Single swaps in a nanobody against a RelE/ParE family toxin

The target is a bacterial type II toxin-antitoxin system RelE/ParE family toxin: MYRIKIEKAATRVLKELSVAERVRIVQAIDGLKTNPHPHGAVKLSGGQGLYRLRSGDYRVIYRIENAELLVLVVKVGHRREVYR

The starting nanobody, numbered sequentially along its chain, is: AVQLQASGGGFVQPGGSLRLSCAASGFTIRDYMMGWFRQAPGKEREFVSAIIIAFDLTYYADSVKGRFTISRDNSKNTVYLQMNSLRAEDTATYYCARSPRWNPGGYGLTSVYDVWGQGTQVTVSS

Co-folded model of the target and the binder:
Amino acid sequence: MYRIKIEKAATRVLKELSVAERVRIVQAIDGLKTNPHPHGAVKLSGGQGLYRLRSGDYRVIYRIENAELLVLVVKVGHRREVYR
Amino acid sequence: AVQLQASGGGFVQPGGSLRLSCAASGFTIRDYMMGWFRQAPGKEREFVSAIIIAFDLTYYADSVKGRFTISRDNSKNTVYLQMNSLRAEDTATYYCARSPRWNPGGYGLTSVYDVWGQGTQVTVSS
């Protein structure tokens, strides 16, 4: 089972969300503990080893550190920011 | 060793208050969902409250909403349960527990929790 760490920038975004939005996002991130490659996760281009998972109107950007069994959540952002 | 130690139980009159503590060792509570359950003699353990600490999400059984408050102190690696307006039906052994899952739909299920404290007795006099 993977451990999850959430970077400060992502934590700051989570604090600004409604309870309902946080619940949805926590459910999505919790799934990464047992499967860091869920259906619907997209590997981002750019060679940085980043993945994107959607959760409602939000996107979760994460990296997988397989040697340490760690998922690092690096960004949570609204889908509109992805298109700007 | 991973351990949970619940404390703070005792005898209290109806309408009174108690504060339970659950001290964790061998892991950091910030990374887990922490829960409180209770069990009266002859009954199954029932859900009382839970907190997903990293997301600051809290949950309560309907029977305790407005009377009980779950909180934590990450620097002491401890979870608390403040119990106000206590009733005879709150009499039980109270257990704290840890879950490796942040499961908002499963917080009330004992099977989701993998480490349990020994419990602390709360007796509300009748």
């Amino acid at each position: 089972m993977y451990r999850i760490k959430i970077e400060k920038a992502a934590t700051r975004v989570l604090k600004e969300l409604s309870v309902a939005e946080r619940v949805r996002i926590v459910q999505a991130i919790d799934g990464l503990k047992t499967n860091p490659h869920p259906h619907g996760a997209v590997k981002l281009s750019g060679g940085q080893g980043l993945y994107r998972l959607r959760s409602g109107d939000y996107r979760v950007i994460y990296r997988i550190e397989n040697a340490e069994l760690l998922v690092l959540v690096v960004k949570v952002g609204h889908r509109r920011e992805v298109y700007r | 060793a991973v351990q949970l130690q619940a404390s703070g139980g005792g005898f209290v009159q109806p309408g009174g208050s108690l504060r339970l503590s659950c001290a964790a060792s061998g892991f950091t509570i910030r990374d887990y969902m922490m829960g409180w359950f209770r069990q009266a003699p002859g009954k199954e353990r029932e859900f009382v409250s839970a907190i997903i600490i990293a997301f600051d999400l809290t949950y309560y059984a309907d029977s305790v909403k407005g009377r009980f408050t779950i909180s934590r102190d990450n620097s002491k690696n401890t979870v608390y349960l403040q119990m106000n307006s206590l009733r005879a039906e709150d009499t039980a052994t109270y257990y704290c527990a840890r879950s490796p899952r942040w499961n908002p739909g499963g917080y009330g299920l004992t099977s989701v929790y993998d480490v349990w404290g020994q419990g602390t007795q709360v007796t509300v006099s009748s």

All structures and binding effects described here come from computation, not measurement.

The first variant carries F55W in the binder's CDR2 loop. In the starting design, which serves as the reference, Phe55 rests against target Ile6, Leu14, Ile25, Val26 and Ile29 and makes a backbone hydrogen bond to Arg22. For this variant, binding is predicted to deteriorate sharply. The model cannot place it reliably on the target, and tryptophan may be too large for this hydrophobic patch.

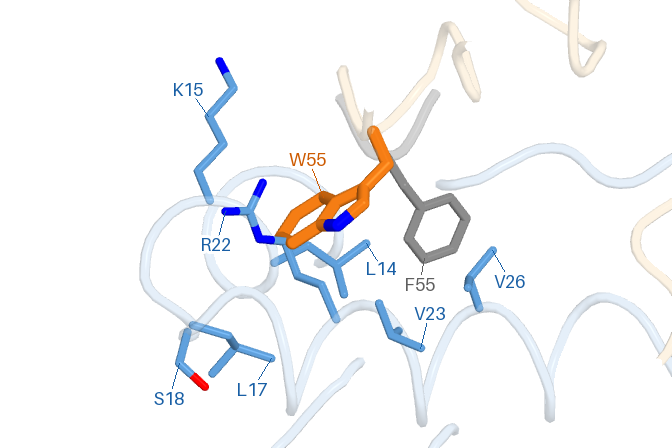
F55W laid onto the reference pose, with the old side chain gray, the new one orange and target residues, including Leu14, Arg22 and Val26, blue. Dashes in these pictures mark polar contacts in a single prediction; the text counts only contacts that most of the models share.

W102D alters CDR3, where Trp102 contacts target Ile4, Ile6, Val26, Ile29, Asp30 and Lys33 and forms a backbone hydrogen bond to Asp30. Introducing the swap greatly decreases predicted affinity. No dependable binding geometry emerges. Aspartate removes a broad nonpolar surface and would bring a negative charge near target Asp30, and either could be costly.

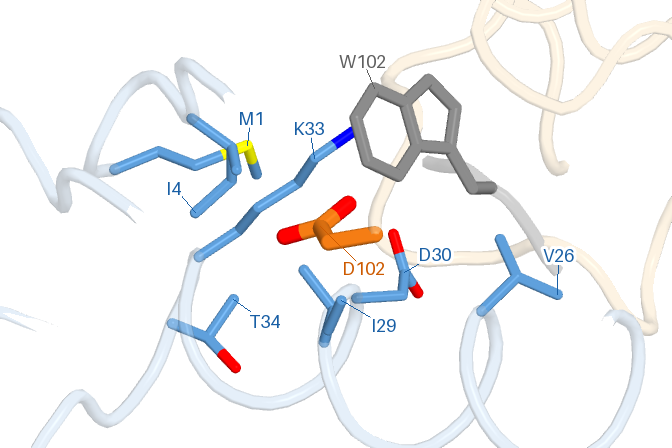
W102D laid onto the reference pose, with target Ile4, Val26, Ile29, Asp30 and Lys33.

P100V replaces a CDR3 proline whose backbone hydrogen-bonds to target Lys33. Modelled binding with P100V worsens greatly, and the variant's position on the target is uncertain. Valine could make the same backbone bond, so the proline's value may lie in restricting the shape of the loop.

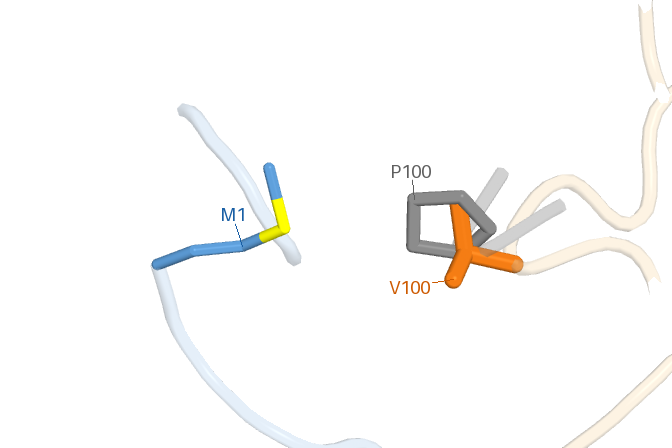
P100V, shown with target Met1.

W102R puts arginine in place of the binder tryptophan that spans the target's strand residues Ile4 and Ile6 and its helix from Val26 to Lys33. The variant shows much reduced binding in the prediction, with no well-defined complex. Since both charges fare poorly here, the site probably needs a nonpolar side chain more than a partner for target Asp30.

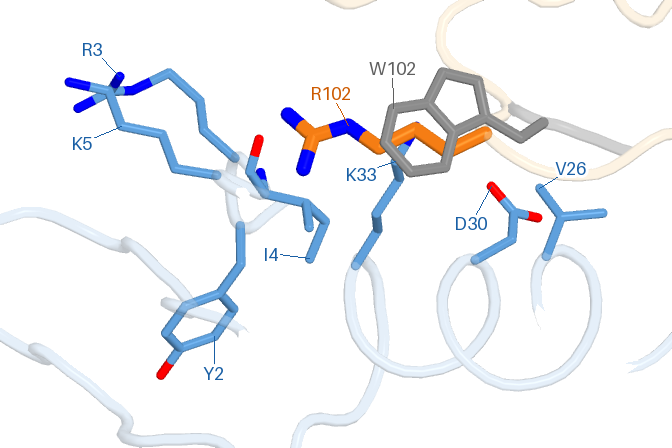
W102R laid onto the reference pose, with target Ile4, Val26, Asp30 and Lys33.

L57V shortens a CDR2 side chain that lies against target Arg22, Val23 and Val26. The variant is predicted to bind less avidly than the reference. Its contacts cannot be assigned with confidence, but valine, though still hydrophobic, may not reach the helix as well as leucine does.

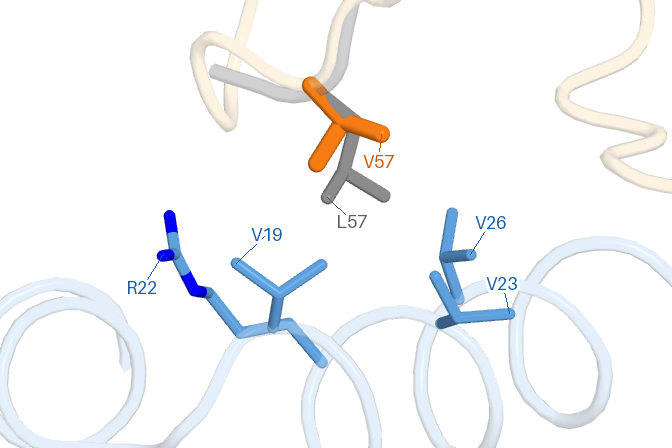
L57V laid onto the reference pose, with target Val19, Arg22, Val23 and Val26.

D31T changes a CDR1 aspartate that has no consistent contact with the target. For this variant, computed affinity declines steeply, and no reliable placement is found. The contacts of the reference do not explain the loss.

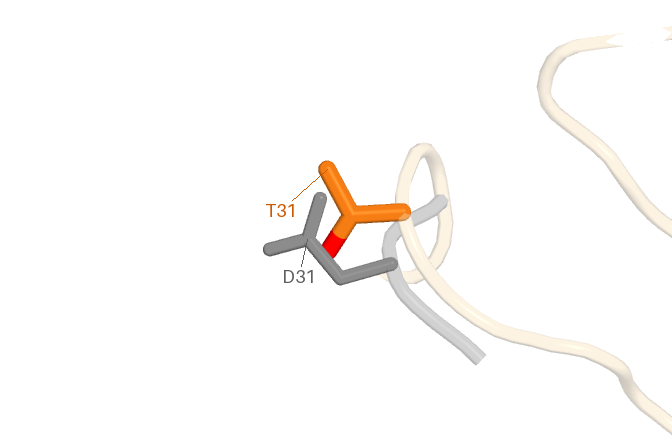
D31T, with no target residue close enough to be drawn.

W102F places a smaller aromatic ring at the binder position that contacts target Ile4, Ile6, Val26, Ile29, Asp30 and Lys33. Binding is expected to improve substantially, and this variant becomes the reference. Phe102 gives up Ile6 but keeps the other contacts and the backbone hydrogen bond to Asp30. Unlike aspartate or arginine, it preserves a nonpolar ring, and it may fit between strand and helix more easily than tryptophan.

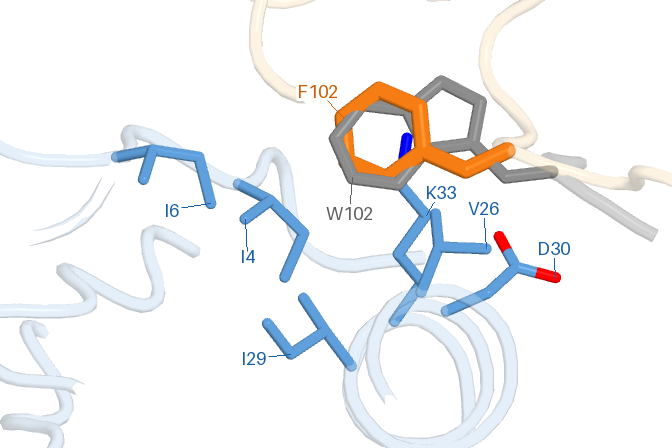
W102F, shown with target Ile4, Ile6, Val26, Ile29, Asp30 and Lys33.

With Phe102 carried forward, F55R replaces the binder ring that sits among target Ile6, Leu14, Ile25, Val26 and Ile29. Introducing it is predicted to decrease affinity severely. The model settles on no clear arrangement, plausibly because a charged group is costly to bury among these aliphatic side chains.

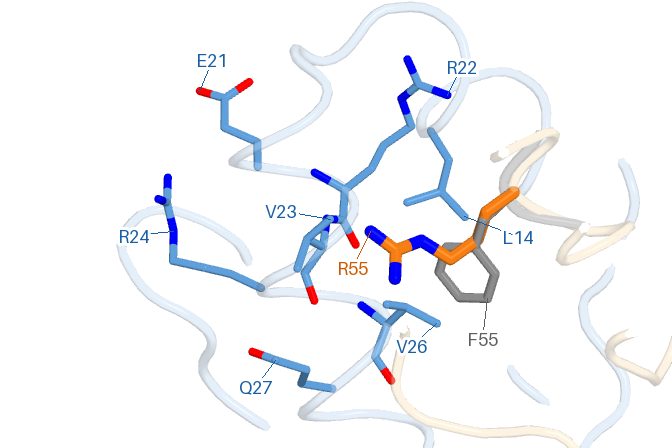
F55R laid onto the reference pose, with target Leu14, Glu21, Arg22 and Val26.

L57E puts an acid in place of binder Leu57, which now contacts target Arg22 and Val23. Binding with L57E is expected to worsen greatly, and the bound geometry is unresolved. Glutamate could in principle pair with Arg22, but this result and that of L57V suggest that the position favors a nonpolar side chain with leucine's reach.

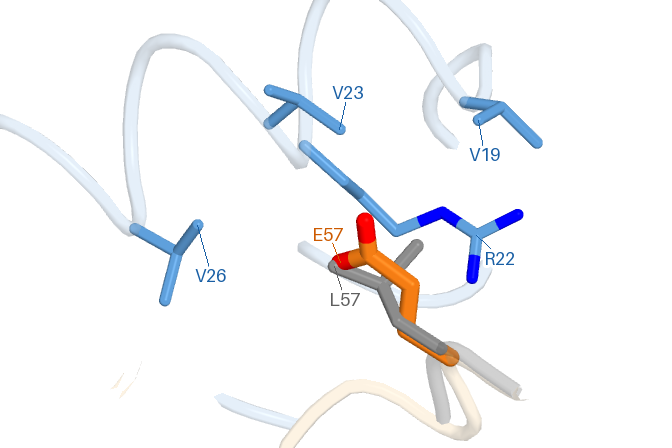
L57E laid onto the reference pose, with target Val19, Arg22, Val23 and Val26.

P104W exchanges the CDR3 proline that lies on the target helix at Val23, Val26 and Gln27. The variant shows far weaker predicted binding and cannot be positioned reliably. Tryptophan may crowd the helix, or the loop may lose a shape that proline maintains; this swap does not separate the two effects.

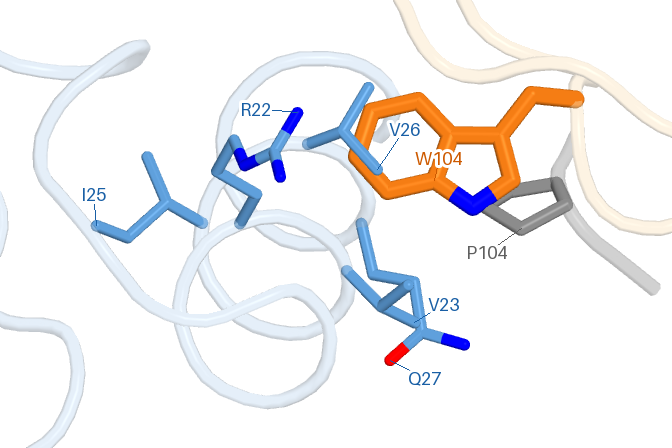
P104W laid onto the reference pose, with target Val23, Val26 and Gln27.

I52Y enlarges a CDR2 residue that only grazes target Val26. The variant is expected to bind far less avidly than the reference. No trustworthy complex is obtained, and so light a contact explains little, although tyrosine's bulk might disturb the neighboring binder loops.

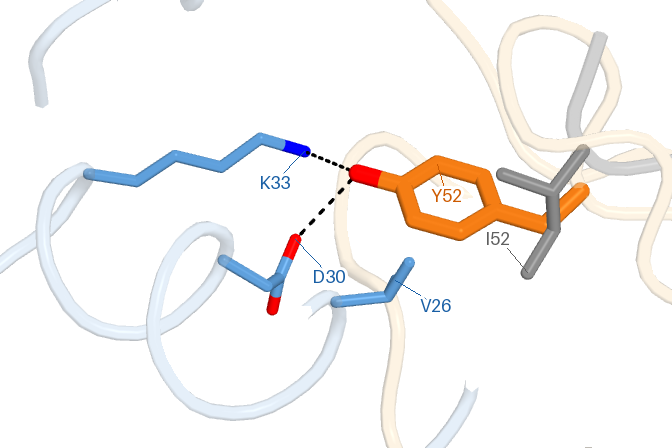
I52Y, shown with target Val26, Asp30 and Lys33.

F55W is now made alongside Phe102, with binder Phe55 still contacting target Ile6, Leu14, Ile25, Val26 and Ile29. For this variant, predicted affinity declines sharply, again without a settled placement. The same result in both backgrounds supports the inference that the larger ring fits this patch poorly.

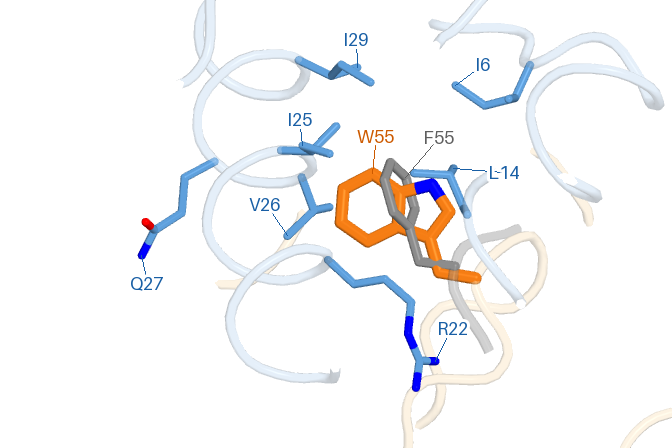
F55W laid onto the reference pose, with target Ile6, Leu14, Ile25, Val26 and Ile29.

F55Y adds a hydroxyl to the same binder ring, which faces the hydrophobic patch around target Leu14 and Ile29. Modelled binding deteriorates greatly. The new contacts are uncertain, but the hydroxyl would lengthen the side chain and may be buried without a hydrogen-bonding partner.

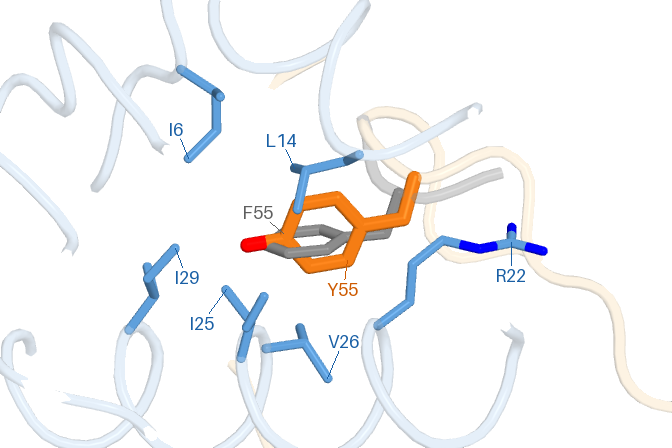
F55Y laid onto the reference pose, with target Ile6, Leu14, Ile25, Val26 and Ile29.

F55L presents an aliphatic side chain to that patch in place of the ring. Introducing it strongly decreases computed affinity and leaves the binding mode undefined. Hydrophobicity alone appears insufficient. Taken with tryptophan, arginine and tyrosine, leucine points to a need for phenylalanine's particular size and flat, nonpolar shape.

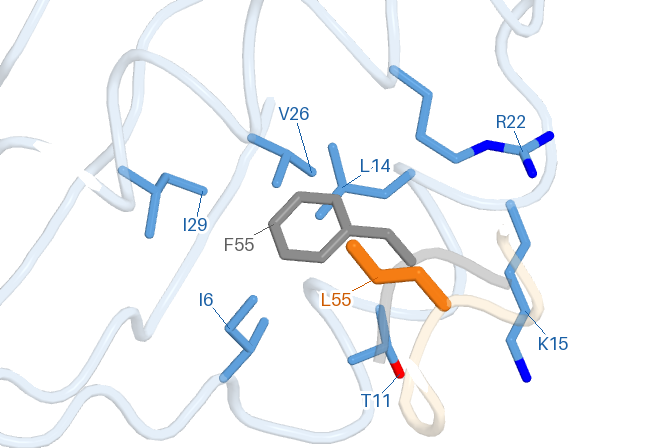
F55L, shown with target Ile6, Leu14, Arg22, Val26 and Ile29.

L109K places a charge at a CDR3 position that makes no lasting contact with the target. Predicted binding with L109K holds about level, and the swap is not carried forward. Lys109 does not engage the target either, which probably explains why so different a side chain is tolerated.

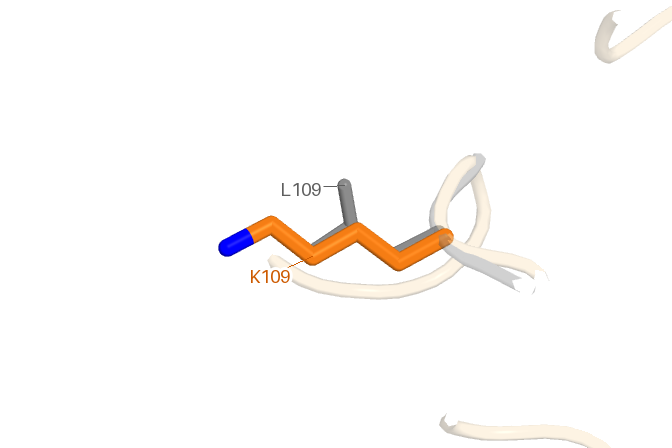
L109K, with no target residue near enough to be drawn.

G105I adds a branched side chain at a CDR3 glycine that has no persistent target contact. The variant shows greatly improved binding in the prediction and becomes the reference, now carrying Phe102 and Ile105. The isoleucine rests on target Val23, and the binder shifts its pose. Binder Asp31 gains contact with target Arg3, while binder Asp56 meets target Lys15 and forms a backbone hydrogen bond to it. In exchange, binder Arg30 loses its hydrogen bond to the backbone of target Ile6, and binder Phe55 loses its bond to target Arg22 and its contact with Ile25. The gain may reflect the new hydrophobic contact, the repositioning or both.

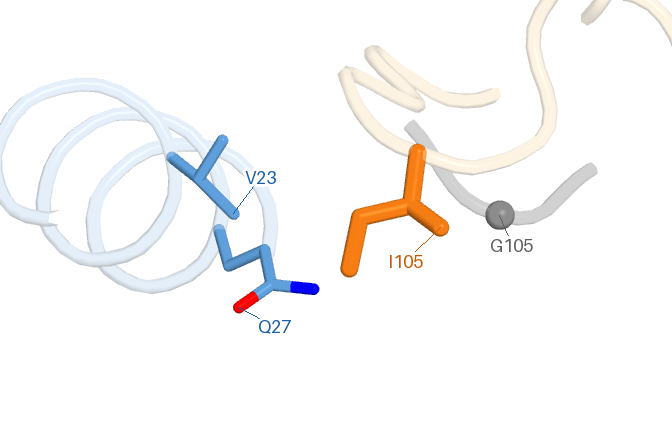
G105I, shown with target Val23 and Gln27.

A54V enlarges a CDR2 alanine that lightly brushes target Ile4, Ile6 and Thr11. For this variant, modelled affinity improves, and Val54 joins Phe102 and Ile105 in the reference. Its contacts remain light but extend to target Lys5. Valine may fill a little more space beside the strand, though the contacts only partly account for the gain.

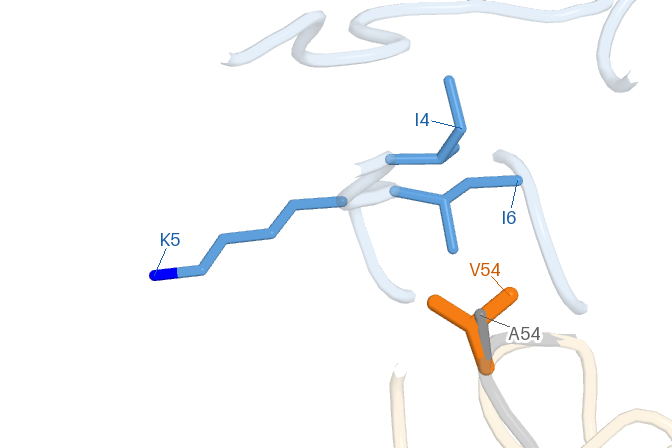
A54V, shown with target Ile4, Lys5 and Ile6.

R101G removes a CDR3 side chain that lies against target Asp30, forms a salt bridge with it and hydrogen-bonds to its backbone. Binding is predicted to deteriorate severely. Gly101 only skims target Asp30 and Lys33, and the backbone hydrogen bond from binder Asp56 to target Lys15 also disappears. Loss of the charge pair is a likely cause, perhaps compounded by a more flexible loop.

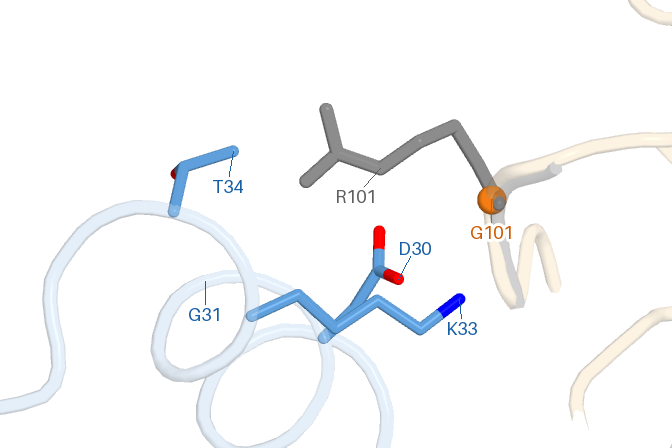
R101G, shown with target Asp30, Gly31, Lys33 and Thr34.

F102W returns tryptophan to binder position 102, where phenylalanine now contacts target Ile4, Asp30 and Lys33. Introducing it greatly decreases predicted affinity. Tryptophan additionally reaches target Ile6, Val26 and Ile29. Binder Phe55 regains target Ile25, and both Phe55 and Asp56 form backbone hydrogen bonds to target Arg22. However, binder Asp31 and Asp56 lose their contacts with target Arg3 and Lys15, respectively. The larger ring may hold the binder in a less favorable position overall, despite touching more of the target locally.

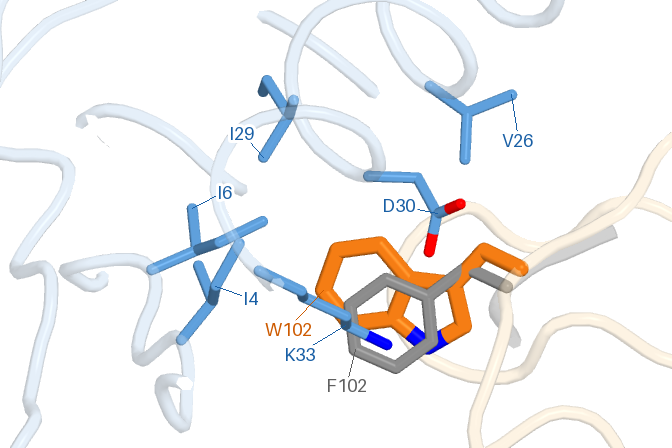
F102W, shown with target Ile4, Ile6, Val26, Ile29, Asp30 and Lys33.

The best design of the series combines A54V, W102F and G105I and is predicted to bind far better than the start, with a confidently modelled interface. Its sequence is: AVQLQASGGGFVQPGGSLRLSCAASGFTIRDYMMGWFRQAPGKEREFVSAIIIVFDLTYYADSVKGRFTISRDNSKNTVYLQMNSLRAEDTATYYCARSPRFNPIGYGLTSVYDVWGQGTQVTVSS

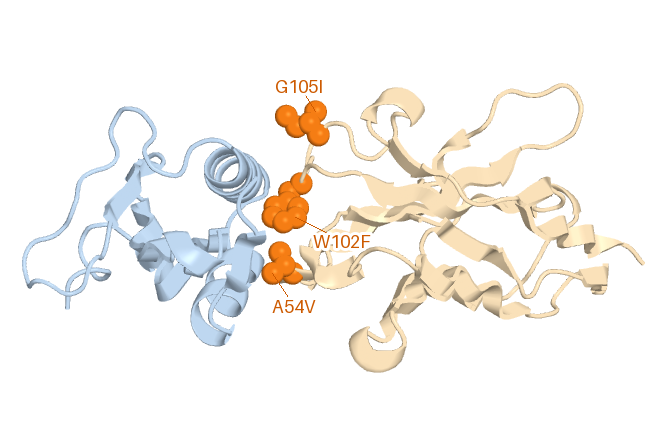
The whole final complex, with the target pale blue, the binder pale orange and the side chains that differ from the start as orange spheres.

The predictions favor a binder that covers the target's hydrophobic strand and helix surfaces with closely sized nonpolar side chains. Phenylalanine is preferred at binder position 55, against target Ile6, Leu14, Val26 and Ile29, and at position 102, against target Ile4, Asp30 and Lys33. Binder Leu57, Pro104 and Ile105 line the target helix from Arg22 to Gln27, and valine suits position 54 better than alanine.

Around this core, the predictions favor complementary charges. In the final model, binder Arg101 forms a salt bridge with target Asp30, binder Asp31 with target Arg3, and binder Asp56 with target Lys15, although no swap tests Asp56 directly. Binder Pro100 adds a backbone hydrogen bond to target Lys33.

The changes to avoid, on these predictions, are tryptophan at binder position 55 or 102, tyrosine or leucine at 55, and the charged residues tried at 55, 57 and 102. Shortening Leu57, placing a bulky ring at 52, and replacing Asp31, Pro100, Arg101 or Pro104 are also disfavored, each on the evidence of a single swap. Position 109, which does not engage the target, accepts lysine with little predicted effect.